Engineer: The target is a DUF4325 domain-containing protein from Bacilli: MVKLYINNITQNAFSNADGDTVRVEIKKVLSAGNKVEVSFNGFTSVNTSFVNSAFIKLLNDYSFDFIKSNLTFTDTTKQINHMINSRFKFEVEKLKMMA

The starting antibody Fv is: VH: EVQLVESGGGLVQPGGSLRLSCAASGFTFSNYYMNWVRQAPGKGLEWVGEIGQLDGIVTTHYAESVKGRFTISRDDSKNSLYLQMNSLKTEDTAVYYCAREPFYDSDSPDVFDYEDPWGQGTTVTVSS VL: DIVMTQTPLSLSVTPGQPASISCKSSQSFSGNLFSLYINWVLQKPGQSPQRLIYEVSNRFSGVPDRFSGSGSGTDFTLKISRVEAEDVGVYYCMQSFIGHTFGQGTKLEIK

Where do they meet?

Analyst: On a mostly helical surface, where the heavy chain covers H82, F90 and E93, the light chain covers F64, F73 and N85, and both reach K89. Target residues have no prefix, while binder residues take H: or L:, numbered sequentially along each chain. None of these binders has been made or tested, so all structures and outcomes are predictions.

Engineer: In CDR-L1, L:S30 grazes K68, L:F34 rests against F64 and K68, and L:L36 meets N81. Are L:S30T, L:F34Y and L:L36D together a gain or a loss for binding?

Analyst: A predicted loss. No reliable pose emerges, so contacts can't explain it. Burying a new hydroxyl or charge may be costly.

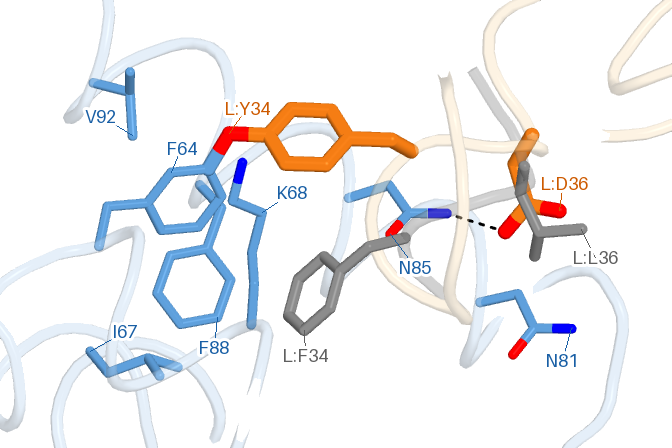
L:F34Y and L:L36D near F64, K68 and N81, with old side chains gray, new ones orange and target residues blue. In every panel, a dashed line is a polar contact in that particular model; the description keeps to bonds found in a majority of the models.

Engineer: In CDR-L3, L:F97 lies against F64, F88 and K89, and L:I98 against V92 and K96. Would L:F97N with L:I98L loosen the grip?

Analyst: Yes, the predicted grip loosens, and the binder's placement is uncertain. Small, polar asparagine probably replaces the ring poorly, though neither swap is isolated.

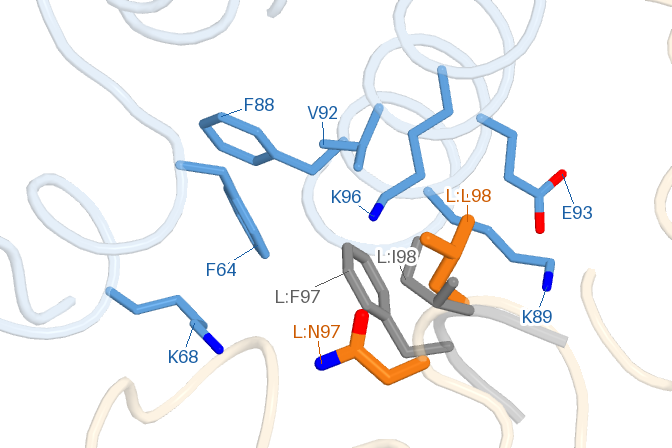
L:F97N and L:I98L laid onto the earlier pose, near F64, F88 and V92.

Engineer: L:S96 and L:F97 both hydrogen-bond to K89 through their backbones. Does L:S96Y with L:F97W disrupt association?

Analyst: No, computed association is about the same. Both bonds survive, and tryptophan covers what phenylalanine did, apparently adding little. The start remains the working design.

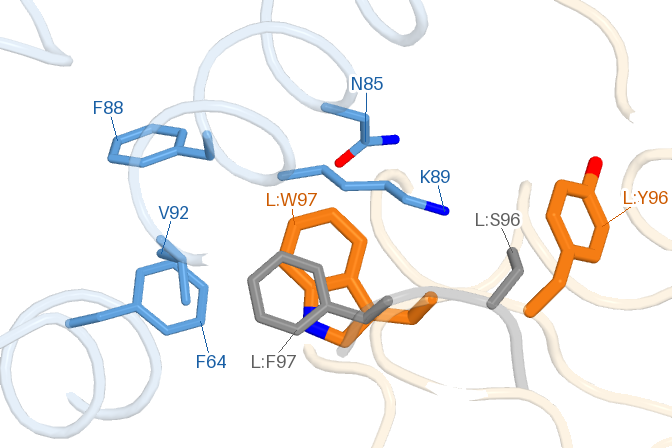
L:S96Y and L:F97W near F64, F88 and K89.

Engineer: H:I57 in CDR-H2 and H:F103 in CDR-H3 both press on F90. Good or bad for binding: H:I57N with H:F103T?

Analyst: Bad, by prediction. With no dependable pose, I can only suspect that two polar replacements leave the F90 ring poorly covered.

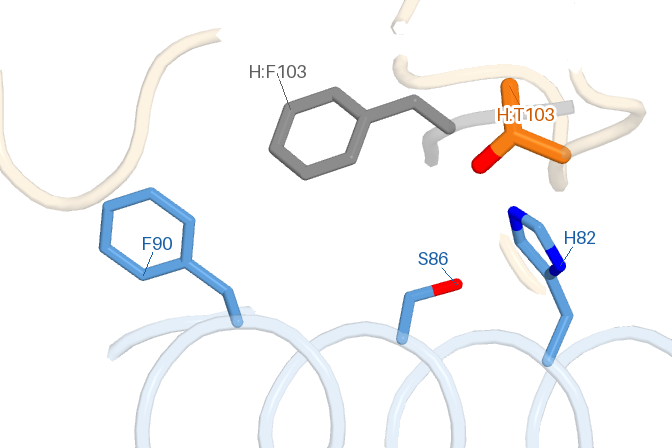
H:F103T laid onto the earlier pose, near H82, S86 and F90.

Engineer: H:Y33 in CDR-H1 touches K89 and hydrogen-bonds to E93, L:I38 has no steady contact, and L:I98 meets V92 and K96. Gain or loss from H:Y33S, L:I38L and L:I98L?

Analyst: Seemingly a wash in predicted binding, so none is kept. H:S33 and L:L38 make no lasting contact, while L:L98 meets V92 and E93. Some packing on R87, F90 and I84 goes, perhaps offset by L:L36 reaching N85.

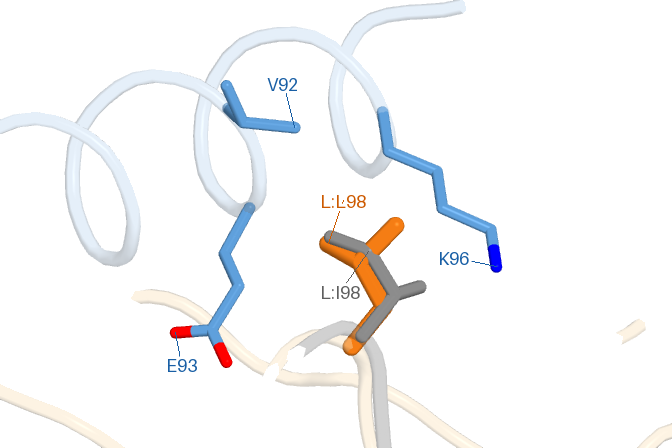
L:I98L near V92, E93 and K96.

Engineer: H:Y104 in CDR-H3 leans on H82, and L:F97 on F64, F88 and K89. Would H:Y104P with L:F97L lose grip?

Analyst: Yes, a looser grip is expected, with no trustworthy pose. Two rings disappear and proline restricts the backbone, any of which could matter.

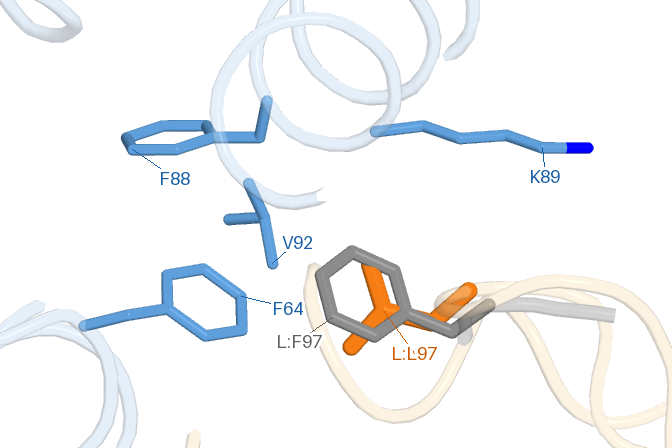
L:F97L near F64, F88, K89 and V92.

Engineer: H:Q53 in CDR-H2 brushes F90, and H:F112 in CDR-H3 sits against H82. Does H:Q53H with H:F112L disrupt association?

Analyst: Yes, modelled association suffers. The structure is too uncertain to show why, or which swap is responsible.

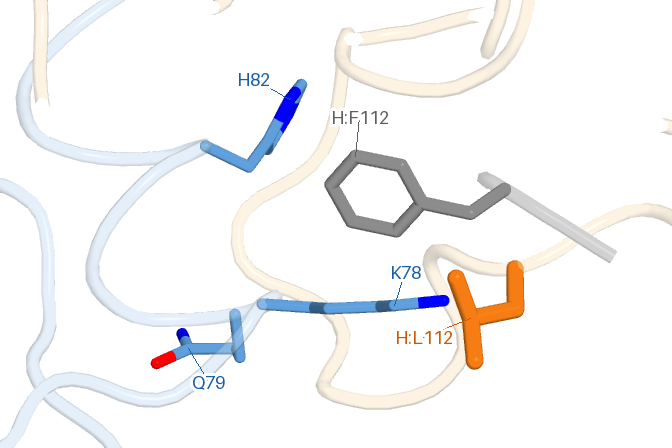
H:F112L near K78, Q79 and H82.

Engineer: H:L54 in CDR-H2 contacts R87 and F90, and L:F34 contacts F64 and K68. Good or bad: H:L54M with L:F34W?

Analyst: Good for predicted binding, and this becomes the working design. Both keep their partners. H:M54 adds S86, while L:W34 adds I67, F73, F88 and a hydrogen bond to the L71 backbone, although L:Y37 slips off K89. The larger ring probably fills that hydrophobic patch better, and flexible methionine reaches farther, but their contributions can't be separated.

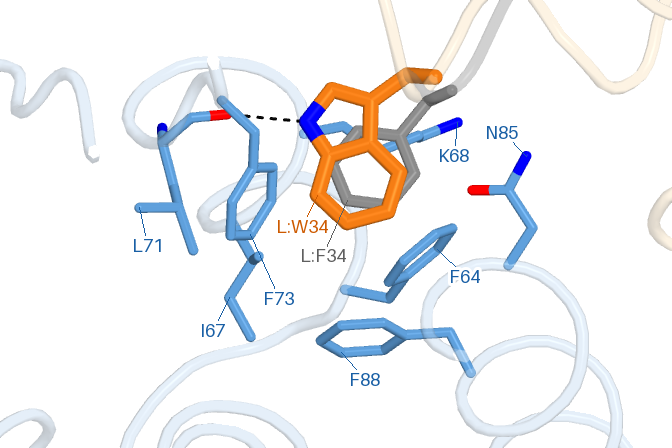
L:F34W near F64, I67, L71, F73 and F88.

Engineer: L:Y37 in CDR-L1 rests on N85 and bonds to its backbone, while L:N58 in CDR-L2 hardly reaches K78. Is L:Y37W with L:N58D a gain or a loss?

Analyst: A predicted gain, and both carry forward. L:W37 gives up that bond but lies against N85 and K89. L:D58 forms a salt bridge with K78, as does L:E55, and H:F112 touches that lysine too. Charge pairing and broader packing may both help.

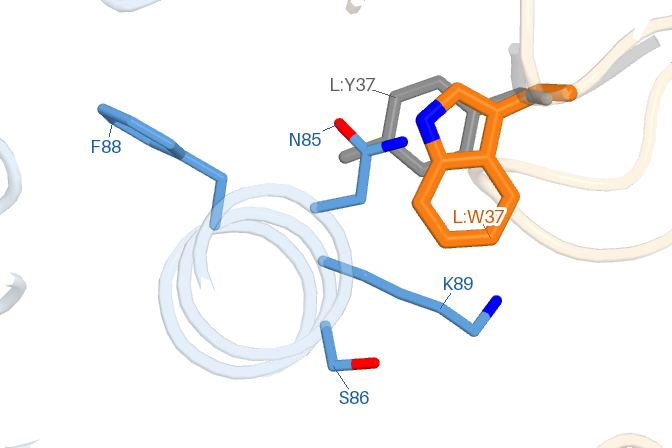
L:Y37W near N85, F88 and K89.

Engineer: H:Y33 touches K89, H:E50 in CDR-H2 bridges to K89 but sits near the like-charged E93, and H:D107 skims T48 and M83. Would H:Y33Q, H:E50Y and H:D107S loosen the grip?

Analyst: Yes, the computed grip loosens. H:Y50 touches and hydrogen-bonds to E93, but H:Q33 and H:S107 hold nothing steadily. K89 trades H:E50 for H:E101, and K78 loses H:F112 and L:E55. Thinner contact with both lysines may be the cost.

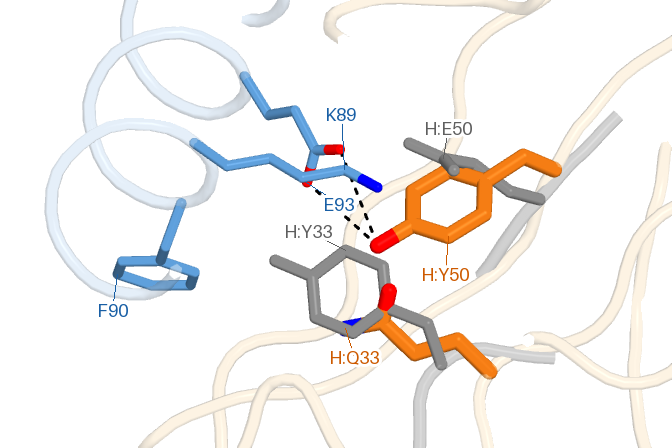
H:E50Y and H:Y33Q near K89, F90 and E93.

Engineer: H:Y33 still touches K89, and H:G52 in CDR-H2 has no steady partner. L:L33 nestles among F73, N81, I84 and N85. Do H:Y33W, H:G52K and L:L33I disrupt association?

Analyst: No, predicted association is far stronger, and all three join the working design. H:W33 spans K89 and F90. H:K52 lies along F90 and forms a salt bridge with E93, despite the nearby positive K89. L:I33 keeps leucine's contacts, including a backbone bond to N85.

Elsewhere, H:H61 bonds to E93, H:D105 bonds to T48, and H:E101 replaces H:E50 as the charge partner of K89, while L:W34 and L:F97 lose hydrogen bonds. Fuller coverage of F90 and E93 is a plausible reason, but the credit belongs to the set.

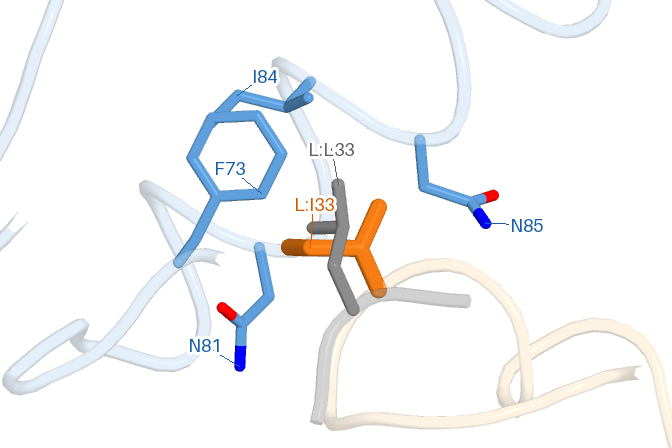
L:L33I near F73, N81, I84 and N85.

Engineer: In CDR-H3, H:S106 now hydrogen-bonds with T48, and H:F112 rests on H82. Good or bad: H:S106R with H:F112L?

Analyst: Neither, as modelled, so they aren't kept. H:R106 only grazes T48 and M83, H:L112 has no steady contact, and H:H61 loses its bond to E93. The contacts don't explain why this costs so little.

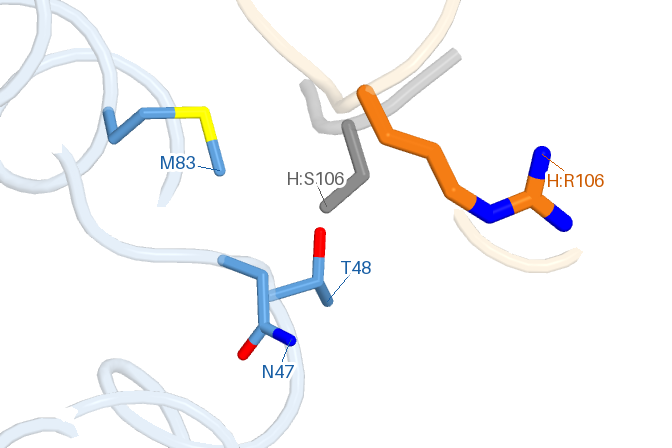
H:S106R near N47, T48 and M83.

Engineer: L:W37 now meets F64, N85 and K89, with a bond to N85. L:E55 in CDR-L2 touches and bonds to H82. Gain or loss from L:W37Y with L:E55T?

Analyst: A predicted wash, leaving the working design unchanged. L:Y37 bonds to both the side chain and backbone of N85, while L:T55 scarcely reaches H82. New contacts may compensate: H:W33 with S86, H:E50 with K89, and L:W34 with I67.

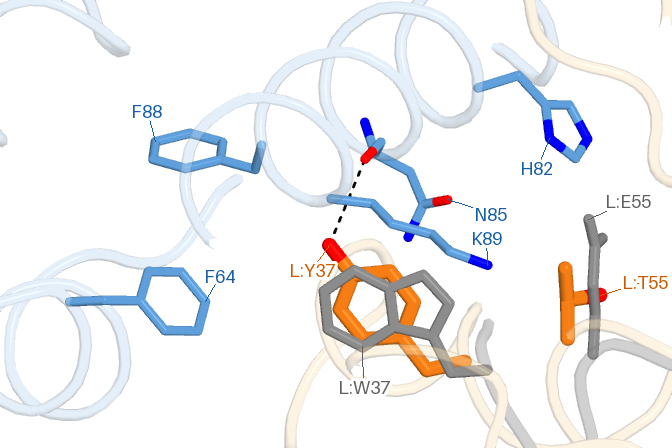
L:W37Y and L:E55T near F64, H82, N85 and K89.

Engineer: H:E50 remains close to the negative E93, and H:M54 covers S86, R87 and F90. Would H:E50R with H:M54I lose grip?

Analyst: Yes, the expected grip is far looser. H:R50 pairs with E93 but brings positive charge near K89. H:I54 has no steady contact, and H:W33 loses K89 and F90. The new salt bridge seemingly can't repay the lost packing, whichever swap causes it.

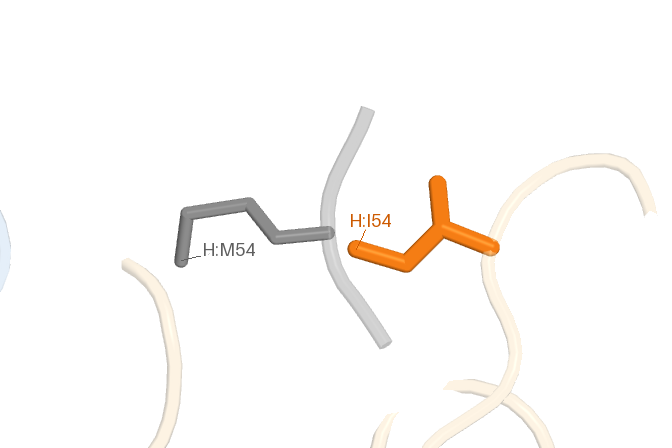
H:M54I with the old binder laid onto the new pose and no target residue close enough to draw.

Engineer: H:W33 covers K89 and F90, and the backbone of L:S28 in CDR-L1 bonds to K68. Does H:W33L with L:S28Q disrupt association?

Analyst: Yes, severely in the prediction. H:L33 merely brushes E93, and L:Q28 only skims K68. H:M54 also loses S86, and H:I57 loses F90. An earlier design tolerates serine at H:33, so the ring may matter more with its present neighbours, or the lost K68 bond may contribute.

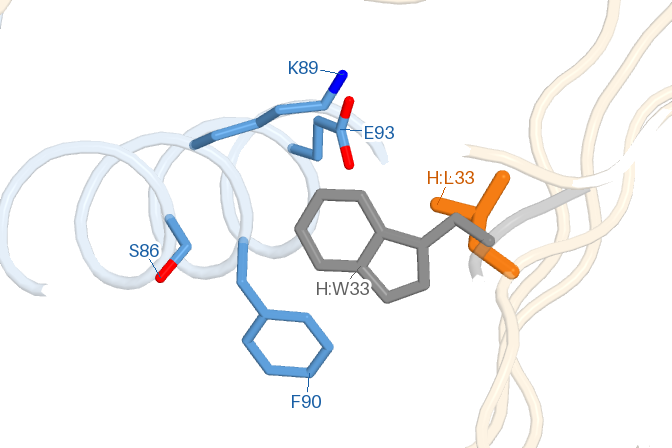
H:W33L near S86, K89, F90 and E93.

Engineer: H:I57 touches F90, and L:I98 now lies against E93. Good or bad: H:I57T with L:I98E?

Analyst: Very bad for computed binding. H:T57 still touches F90. L:E98 bridges to K96 but puts negative charge beside E93, and H:D105 loses its links to T48 and R87. Repulsion may shift the interface, though neither swap appears alone.

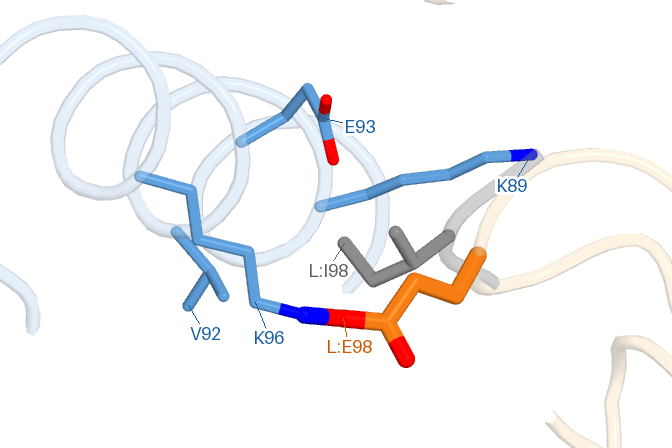
L:I98E near K89, V92, E93 and K96.

Engineer: Which design is best overall?

Analyst: The one carrying H:Y33W, H:G52K, H:L54M, L:L33I, L:F34W, L:Y37W and L:N58D: VH: EVQLVESGGGLVQPGGSLRLSCAASGFTFSNYWMNWVRQAPGKGLEWVGEIKQMDGIVTTHYAESVKGRFTISRDDSKNSLYLQMNSLKTEDTAVYYCAREPFYDSDSPDVFDYEDPWGQGTTVTVSS VL: DIVMTQTPLSLSVTPGQPASISCKSSQSFSGNIWSLWINWVLQKPGQSPQRLIYEVSDRFSGVPDRFSGSGSGTDFTLKISRVEAEDVGVYYCMQSFIGHTFGQGTKLEIK

It is predicted to bind far better than the start, with moderate confidence in its interface.

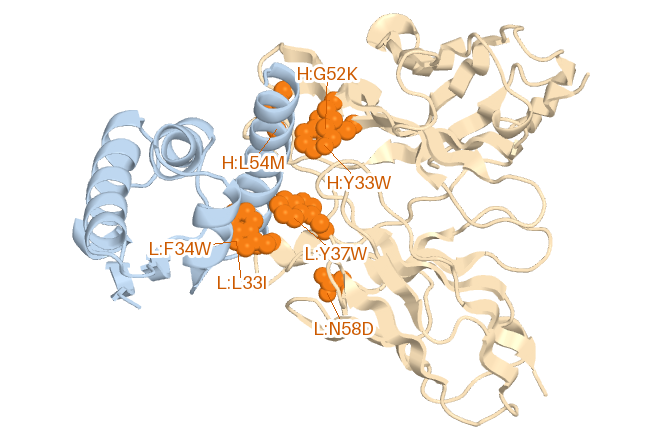
The whole final complex, with the target pale blue, the binder pale orange and side chains that differ from the start as orange spheres.

Engineer: What does this target want from a binder?

Analyst: The predictions favor broad nonpolar packing with matched charges around it, although every lesson comes from grouped swaps. On the light chain, that means tryptophan at L:34 against F64, F73 and F88, a branched hydrophobic residue at L:33 by I84, and aromatics at L:37 and L:97 near N85 and K89. On the heavy chain, they favor tryptophan at H:33, methionine at H:54 and isoleucine at H:57 around F90. The favored charge pairs are H:K52 with E93, H:E101 with K89, H:D105 with R87, and L:D58 with K78.

They disfavor designs that remove the ring at L:97, strip packing from F90, put an acid at L:36 or L:98, or replace H:E50 with tyrosine or arginine. Because K89 and E93 are neighbours, a charge that attracts one can repel the other, so judge any new salt bridge together with the packing around it.